Student: What surface of the target does this binder cover? Here are the starting sequences.

The target, a phosphopantetheine-binding protein from Eubacteriales: MSETEKRVKDIWSEVFHTSDIALTDNFFEIGGDSIKGMQIITKLNQQLSFIEVTDFFEYQTIADIAAKIDQDYSWRE

The binder, a nanobody: EVQLVESGGGLVQPGGSLRLSCAASGRTSNTHLMGWYRQAPGKGRELVAGIRVFYDETGYADSVKGRFTISRDNAKNTLYLQMNSLRPEDTAVYYCAFRTAEYRGGRWYRADYWGQGTLVTVSS

In silico complex, binder last:
Amino acid sequence: MSETEKRVKDIWSEVFHTSDIALTDNFFEIGGDSIKGMQIITKLNQQLSFIEVTDFFEYQTIADIAAKIDQDYSWRE
Amino acid sequence: EVQLVESGGGLVQPGGSLRLSCAASGRTSNTHLMGWYRQAPGKGRELVAGIRVFYDETGYADSVKGRFTISRDNAKNTLYLQMNSLRPEDTAVYYCAFRTAEYRGGRWYRADYWGQGTLVTVSS
Repeated sequence: MSETEKRVKDIWSEVFHTSDIALTDNFFEIGGDSIKGMQIITKLNQQLSFIEVTDFFEYQTIADIAAKIDQDYSWRE
Repeated sequence: EVQLVESGGGLVQPGGSLRLSCAASGRTSNTHLMGWYRQAPGKGRELVAGIRVFYDETGYADSVKGRFTISRDNAKNTLYLQMNSLRPEDTAVYYCAFRTAEYRGGRWYRADYWGQGTLVTVSS
């Protein structure tokens, strides 16, 4: 589990009030709704990375959003 | 709004050293990247060094690895670039940049803030 995945999982766990979330669990399938979605987006933007609402609908798992964040903020170039 | 002010540029001989400073003021919460860029005359702006804030992870362009060091002082809200073993090809205007996430009008936006630049001239 990457450092970005750890931080994203922490944010999801706070919003869902459980740490029992797999990195591949789909946000909507585990009981996500518009309120939880906006809470997660806000926390991501405050703590970790710029994320748009449209990104969240494209990257619906912890693993997918973490990979996007790492791609967007790579300094290797 | 964030304001960035660079300082520390100047004229130096090859092999010399300079330390650049970038003082940040304003609302710097939600800053996720901090970086130094440079632009030589007639060329595009290029990344020199950066920090991913939440990891405190640094990265460098290949051309400056081992010679330049990026660092920050959170208490002073200041980003630094220590430039050692300077070469004529390092001559450029150096810019400090912060990438933030900002909420306005019900949406999140990426905002990039730039300083005015500080000139570094390495003259053989």

Tutor: It covers parts of several helices, a loop and the C-terminal tail. The structures and the changes in binding are all computed, and none is measured. Numbering runs sequentially along each chain, without an antibody scheme. Every substitution is in the binder, and each mutant is built from and compared with the best design so far.

Student: Would isoleucine in place of Arg99, in CDR3, loosen the binder's grip?

Tutor: No, the predicted grip stays about the same, so we keep the starting design. Arginine rests against the target's Tyr73, while isoleucine finds no lasting partner, suggesting that this contact is dispensable.

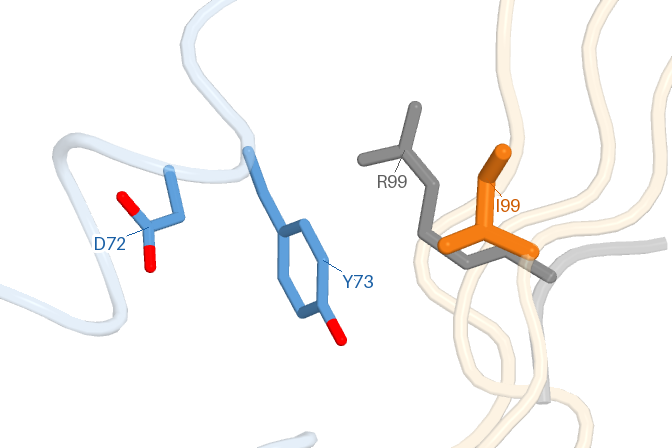
Isoleucine in place of Arg99 near Asp72 and Tyr73, with the old side chain gray, the new one orange and target residues blue. In every panel, a dashed line is a polar contact in that particular model; the text counts only contacts that most of the models share.

Student: Could tyrosine in place of Phe54, in CDR2, weaken the interaction?

Tutor: Unlikely; it should stay similar, and Phe54 remains. Both rings lie against the target's Arg7 and Leu48. Tyrosine adds a hydrogen bond to Arg7, which may only repay the cost of taking a polar group out of water.

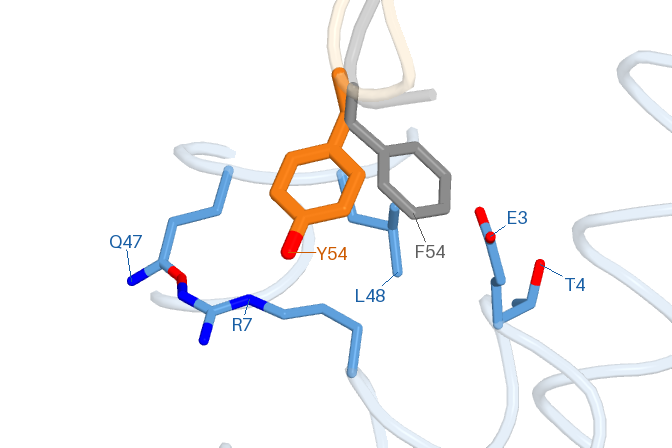
Tyrosine in place of Phe54, with the target's Arg7 and Leu48.

Student: Would glutamine in place of Gly50, also in CDR2, make binding worse or better?

Tutor: Better, by prediction, and this becomes the best design so far. Glycine hardly reaches the target's Trp75, whereas glutamine lies against it. The binder's Ala61 also meets Trp75, while its Leu33 and Arg52 let go. The added side chain probably gives that large ring a better seat.

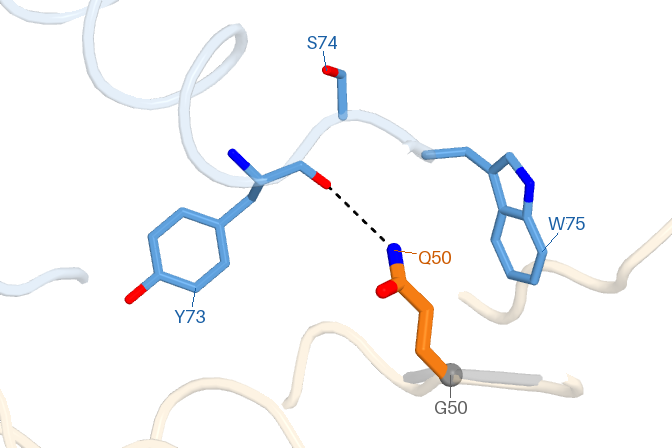
Glutamine in place of Gly50, with the target's Tyr73, Ser74 and Trp75.

Student: Characterise the effect of threonine in place of His32, in CDR1.

Tutor: Unfavourable: predicted binding suffers, so His32 stays. Histidine hydrogen-bonds to the backbone of the target's Asn45 and touches Gln47, Leu48, Ser49 and Tyr73. Threonine only grazes Asn45 and Gln46, and the binder shifts position. It seems too short to span this site.

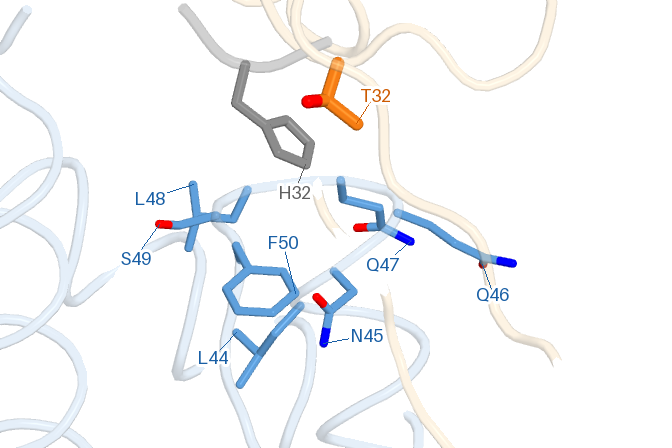
Threonine in place of His32, with the target's stretch from Leu44 to Phe50.

Student: Would a mutant with valine in place of His32 and leucine in place of Phe54 lose grip?

Tutor: Yes, its predicted grip is far looser, and it is dropped. No reliable bound arrangement emerges, so the new contacts are unknown. Both original rings touch the target's Gln47 and Leu48, and valine cannot make histidine's side-chain hydrogen bonds, but the blame cannot be divided.

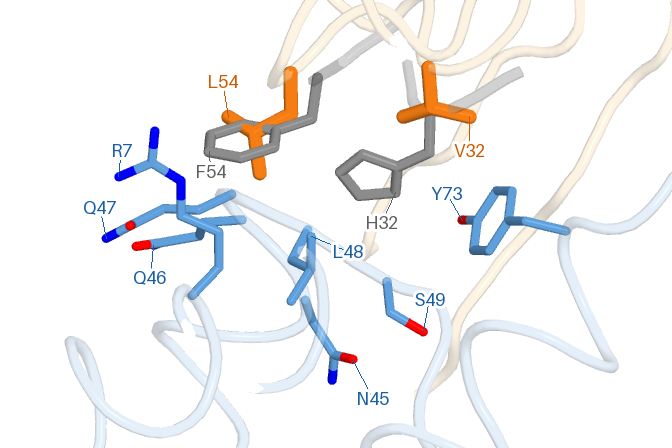
Valine in place of His32 and leucine in place of Phe54, with the target's Arg7, Asn45, Leu48 and Tyr73.

Student: Could isoleucine in place of Tyr55, in CDR2, weaken the interaction?

Tutor: Unlikely; it should strengthen it, and we carry it forward. Tyrosine touches the target's Glu3, Thr4 and Leu48 and hydrogen-bonds to Thr4. Isoleucine keeps only Glu3, while the binder's His32 gains packing with Asn45. Those losses don't explain an improvement; perhaps a smaller residue lets the binder settle more comfortably.

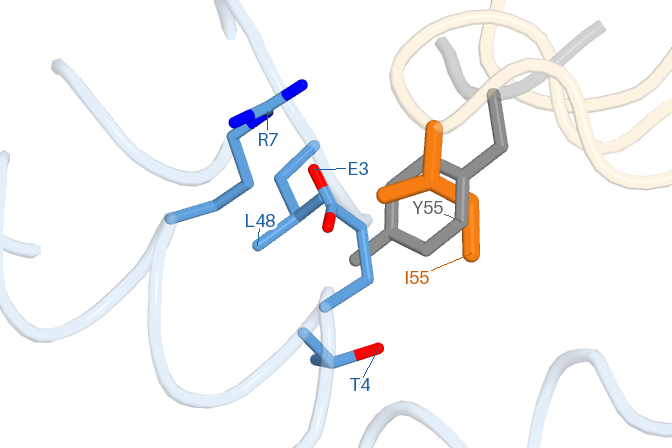
Isoleucine in place of Tyr55, with the target's Glu3, Thr4 and Leu48.

Student: In CDR3, would leucine in place of Trp108 with glutamate in place of Tyr109 be worse or better?

Tutor: Far worse, as modelled, so neither is kept. The complex cannot be placed with any certainty. Trp108 spreads over the target's Thr42, Asn45, Gln46 and Phe50, while Tyr109 just brushes Phe50. Losing the broad tryptophan ring is a plausible cause, though the new negative charge could also matter.

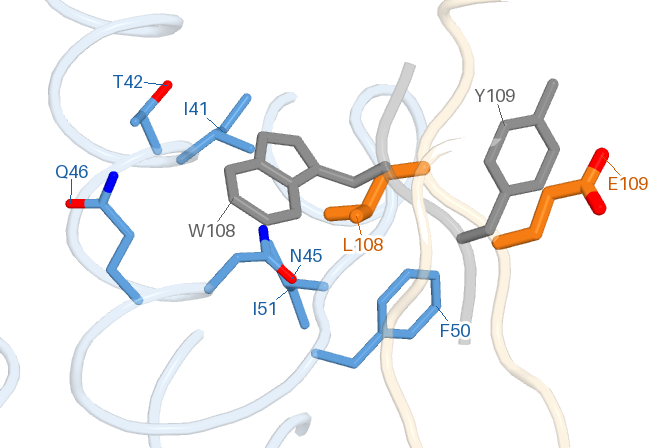
Leucine in place of Trp108 and glutamate in place of Tyr109, with the target's Thr42, Asn45, Gln46 and Phe50.

Student: Characterise isoleucine in place of Asn30, in CDR1, together with asparagine in place of Arg99.

Tutor: Favourable: computed binding improves, and both join the best design so far. Isoleucine extends the contact at position 30 from the target's Gln46 to Asn45 as well, perhaps because even polar residues offer carbon surface to rest on. Asn99 gives up arginine's contact with the target's Tyr73 and its hydrogen bond to the Asp72 backbone. Neither substitution can be credited alone.

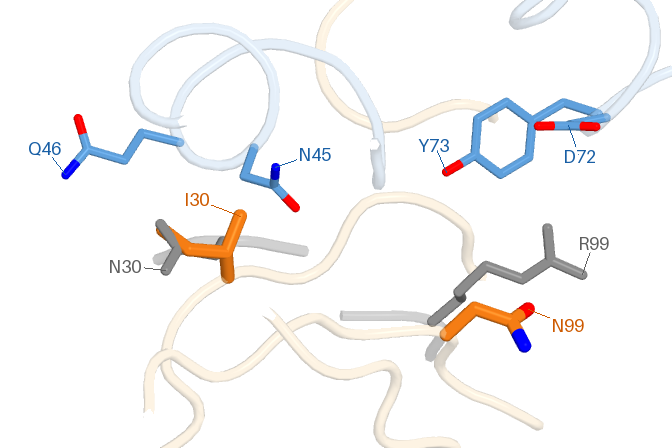
Isoleucine in place of Asn30 and asparagine in place of Arg99, with the target's Asn45, Gln46, Asp72 and Tyr73.

Student: Would phenylalanine in place of Gly59, in CDR2, loosen the grip?

Tutor: Yes, by a large predicted margin, so Gly59 stays. Glycine sits at the edge of the target's Trp75. Phenylalanine makes no stable contact, the binder moves, and its Gln50 and Ala61 both lose Trp75. The new ring probably crowds the space that tryptophan needs.

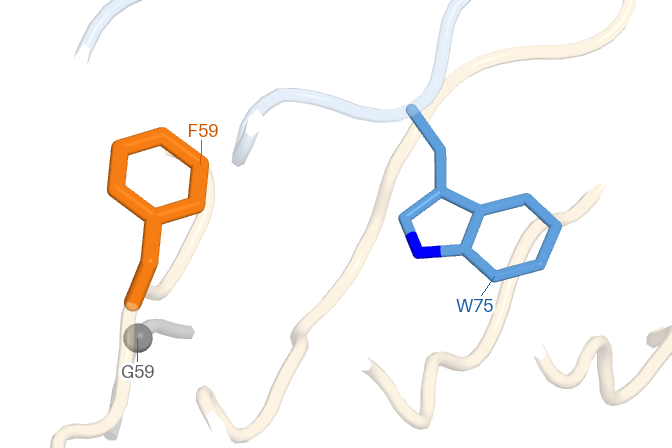
Phenylalanine in place of Gly59, with the target's Trp75.

Student: Could isoleucine in place of Leu33, in CDR1, with valine in place of Phe54 weaken the interaction?

Tutor: Yes, it likely weakens it greatly, and both are discarded. Position 33 still touches the target's Tyr73. Valine retains Leu48 and the backbone hydrogen bond to Arg7, but trades Gln46 and Gln47 for packing with Arg7. Such modest changes don't fully explain the drop, and either substitution may contribute.

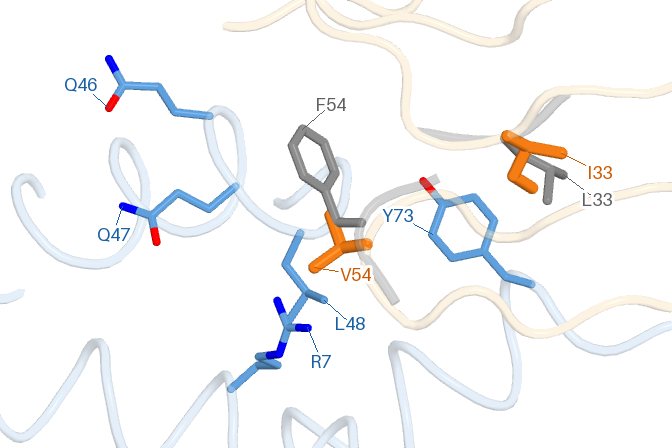
Valine in place of Phe54 and isoleucine in place of Leu33, with the target's Arg7, Gln46, Gln47, Leu48 and Tyr73.

Student: Would asparagine in place of Ala101, in CDR3, make binding worse or better?

Tutor: Worse, in the prediction, so alanine remains. It only skims the target's Asn45 and Phe50. Asparagine presses on Phe50 and hydrogen-bonds to the Asn45 backbone, but the binder's His32 loses its own bond there and its contact with Leu48, despite gaining a bond to Tyr73. The two side chains appear to compete.

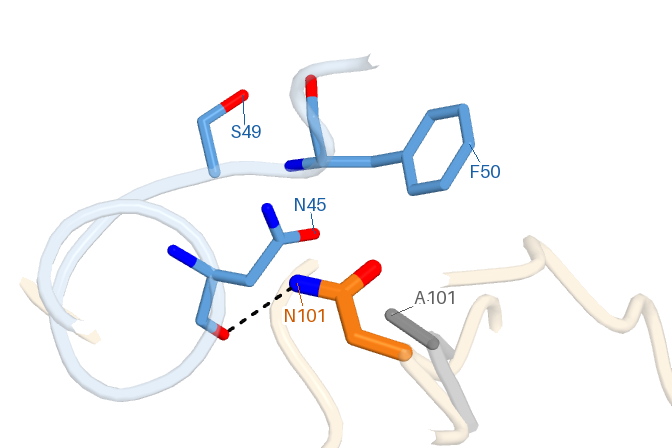
Asparagine in place of Ala101, with the target's Asn45, Ser49 and Phe50.

Student: Characterise the effect of glutamine in place of His32.

Tutor: Unfavourable: modelled binding suffers, and histidine stays. Glutamine preserves the hydrogen bonds to the backbone of the target's Asn45 and Phe50, but loses packing with Asn45, Leu48 and Tyr73. The site seems to want the flat ring as well as the bonds.

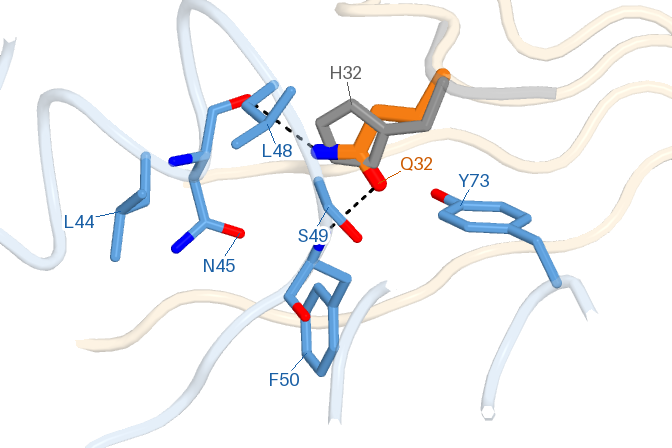
Glutamine in place of His32, with the target's Asn45, Leu48, Phe50 and Tyr73.

Student: Would a mutant with isoleucine in place of Leu33 and leucine in place of Tyr109 lose grip?

Tutor: Yes, its grip is expected to loosen, so it is set aside. Position 33 slips off the target's Tyr73, and the binder's His32 loses Leu48. Position 109 remains marginal to the target's Phe50. Isoleucine's branching near the backbone may fit poorly, but it is never tested alone.

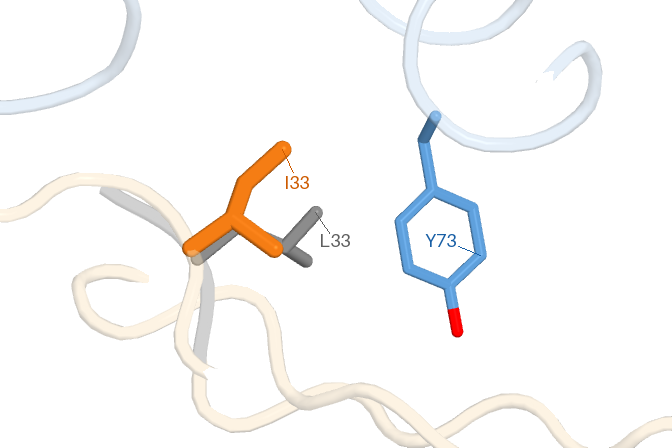
Isoleucine in place of Leu33, with the target's Tyr73.

Student: Could phenylalanine in place of Ile30 with aspartate in place of Phe54 weaken the interaction?

Tutor: Yes, it likely weakens it severely, and neither is adopted. No trustworthy complex is predicted. Aspartate would put a charge where a ring covers the target's Gln46, Gln47 and Leu48, and phenylalanine might crowd its Asn45 and Gln46. Either could be responsible.

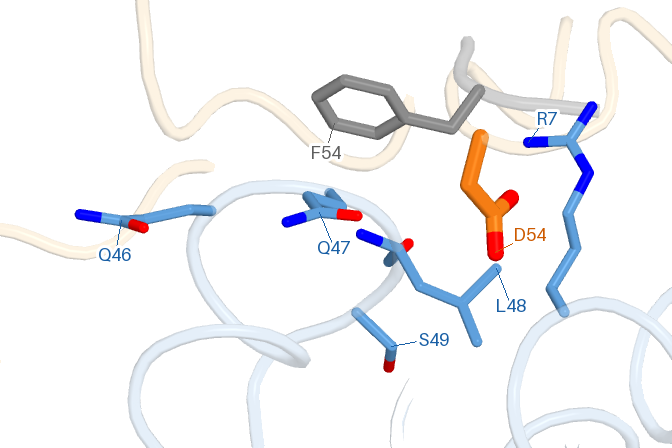
Aspartate in place of Phe54, with the mutant laid onto the earlier design's pose near the target's Arg7, Gln47 and Leu48.

Student: Would asparagine in place of Ile55 make binding worse or better?

Tutor: Better, as computed, making this the best design so far. Isoleucine leans on the target's Glu3 and Arg7, whereas asparagine hydrogen-bonds to Glu3. The binder's Phe54 now reaches Glu3 too, and its His32 swaps a backbone bond from Phe50 to Leu48. A compact amide plausibly suits this charged patch better than hydrocarbon does.

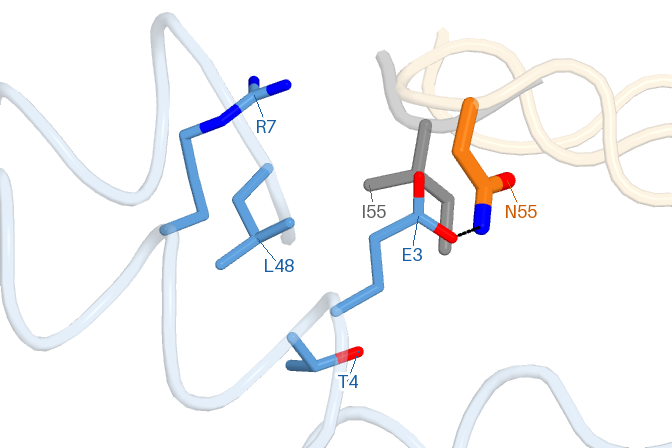
Asparagine in place of Ile55, with the target's Glu3, Thr4 and Arg7.

Student: Characterise the effect of valine in place of Ile30.

Tutor: Neutral: predicted binding is essentially unaltered, so Ile30 stays. Both side chains touch the target's Gln46, and isoleucine's extra carbon apparently adds little.

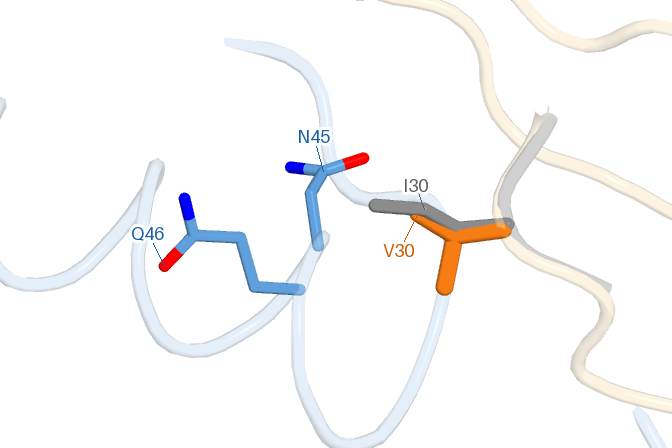
Valine in place of Ile30, with the target's Asn45 and Gln46.

Student: Would tryptophan in place of Phe54 loosen the grip?

Tutor: Yes, the modelled grip is far looser, and Phe54 stays. Tryptophan keeps the target's Glu3, Thr4 and Leu48 and adds Arg7, while the binder's His32 trades its backbone bond to Leu48 for one to Phe50. The contacts don't explain so large a loss, though the double ring may be too bulky.

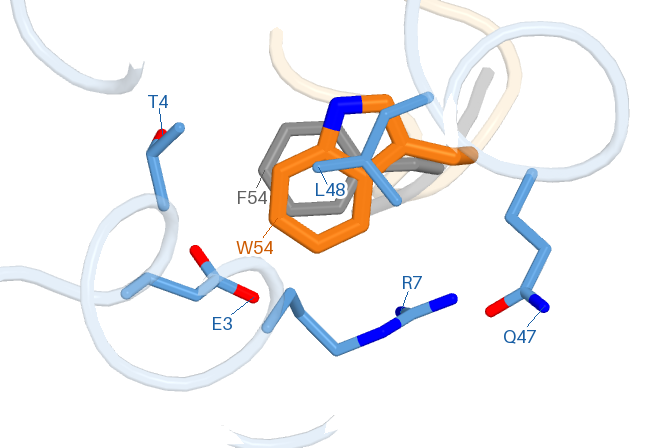
Tryptophan in place of Phe54, with the target's Glu3, Thr4, Arg7 and Leu48.

Student: Which design is best overall?

Tutor: The one carrying Ile30, Gln50, Asn55 and Asn99. It is predicted to bind far better than the start, with a confidently modelled interface.

Its sequence: EVQLVESGGGLVQPGGSLRLSCAASGRTSITHLMGWYRQAPGKGRELVAQIRVFNDETGYADSVKGRFTISRDNAKNTLYLQMNSLRPEDTAVYYCAFNTAEYRGGRWYRADYWGQGTLVTVSS

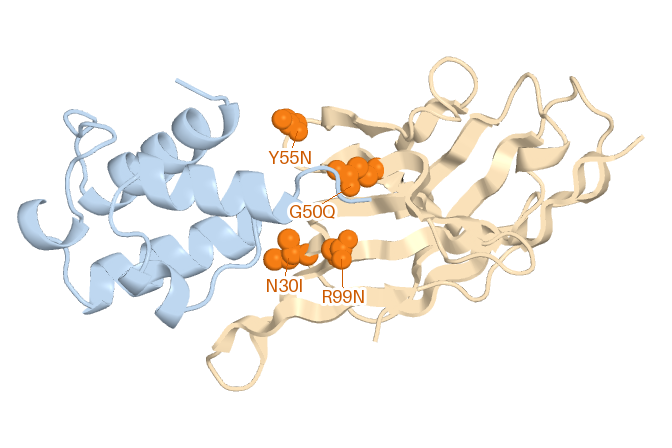
The whole final complex, with the target pale blue, the binder pale orange and side chains that differ from the start as orange spheres.

Student: What does this target want from a binder?

Tutor: The predictions favour His32 at the centre, bonding to the target's backbone at Asn45 and Leu48 while its ring meets Tyr73. They favour a single aromatic ring at binder position 54, over the target's Leu48, and a small polar residue at 55, facing Glu3. The target's Trp75 is best seated against the binder's Gln50, Leu47 and Ala61, with Gly59 leaving room.

The binder also retains Trp108 across the target's Thr42, Asn45 and Gln46, Leu33 on Tyr73, Arg110 on Phe50 and Arg52 in a salt bridge with Asp70, though none is tested alone. Isoleucine or valine serves at binder position 30, and 99 needs no target contact.

The predictions argue against replacing His32, adding bulk at 54 or 59, and putting a rival hydrogen bonder at 101. An added contact seems to help only when its neighbours still fit.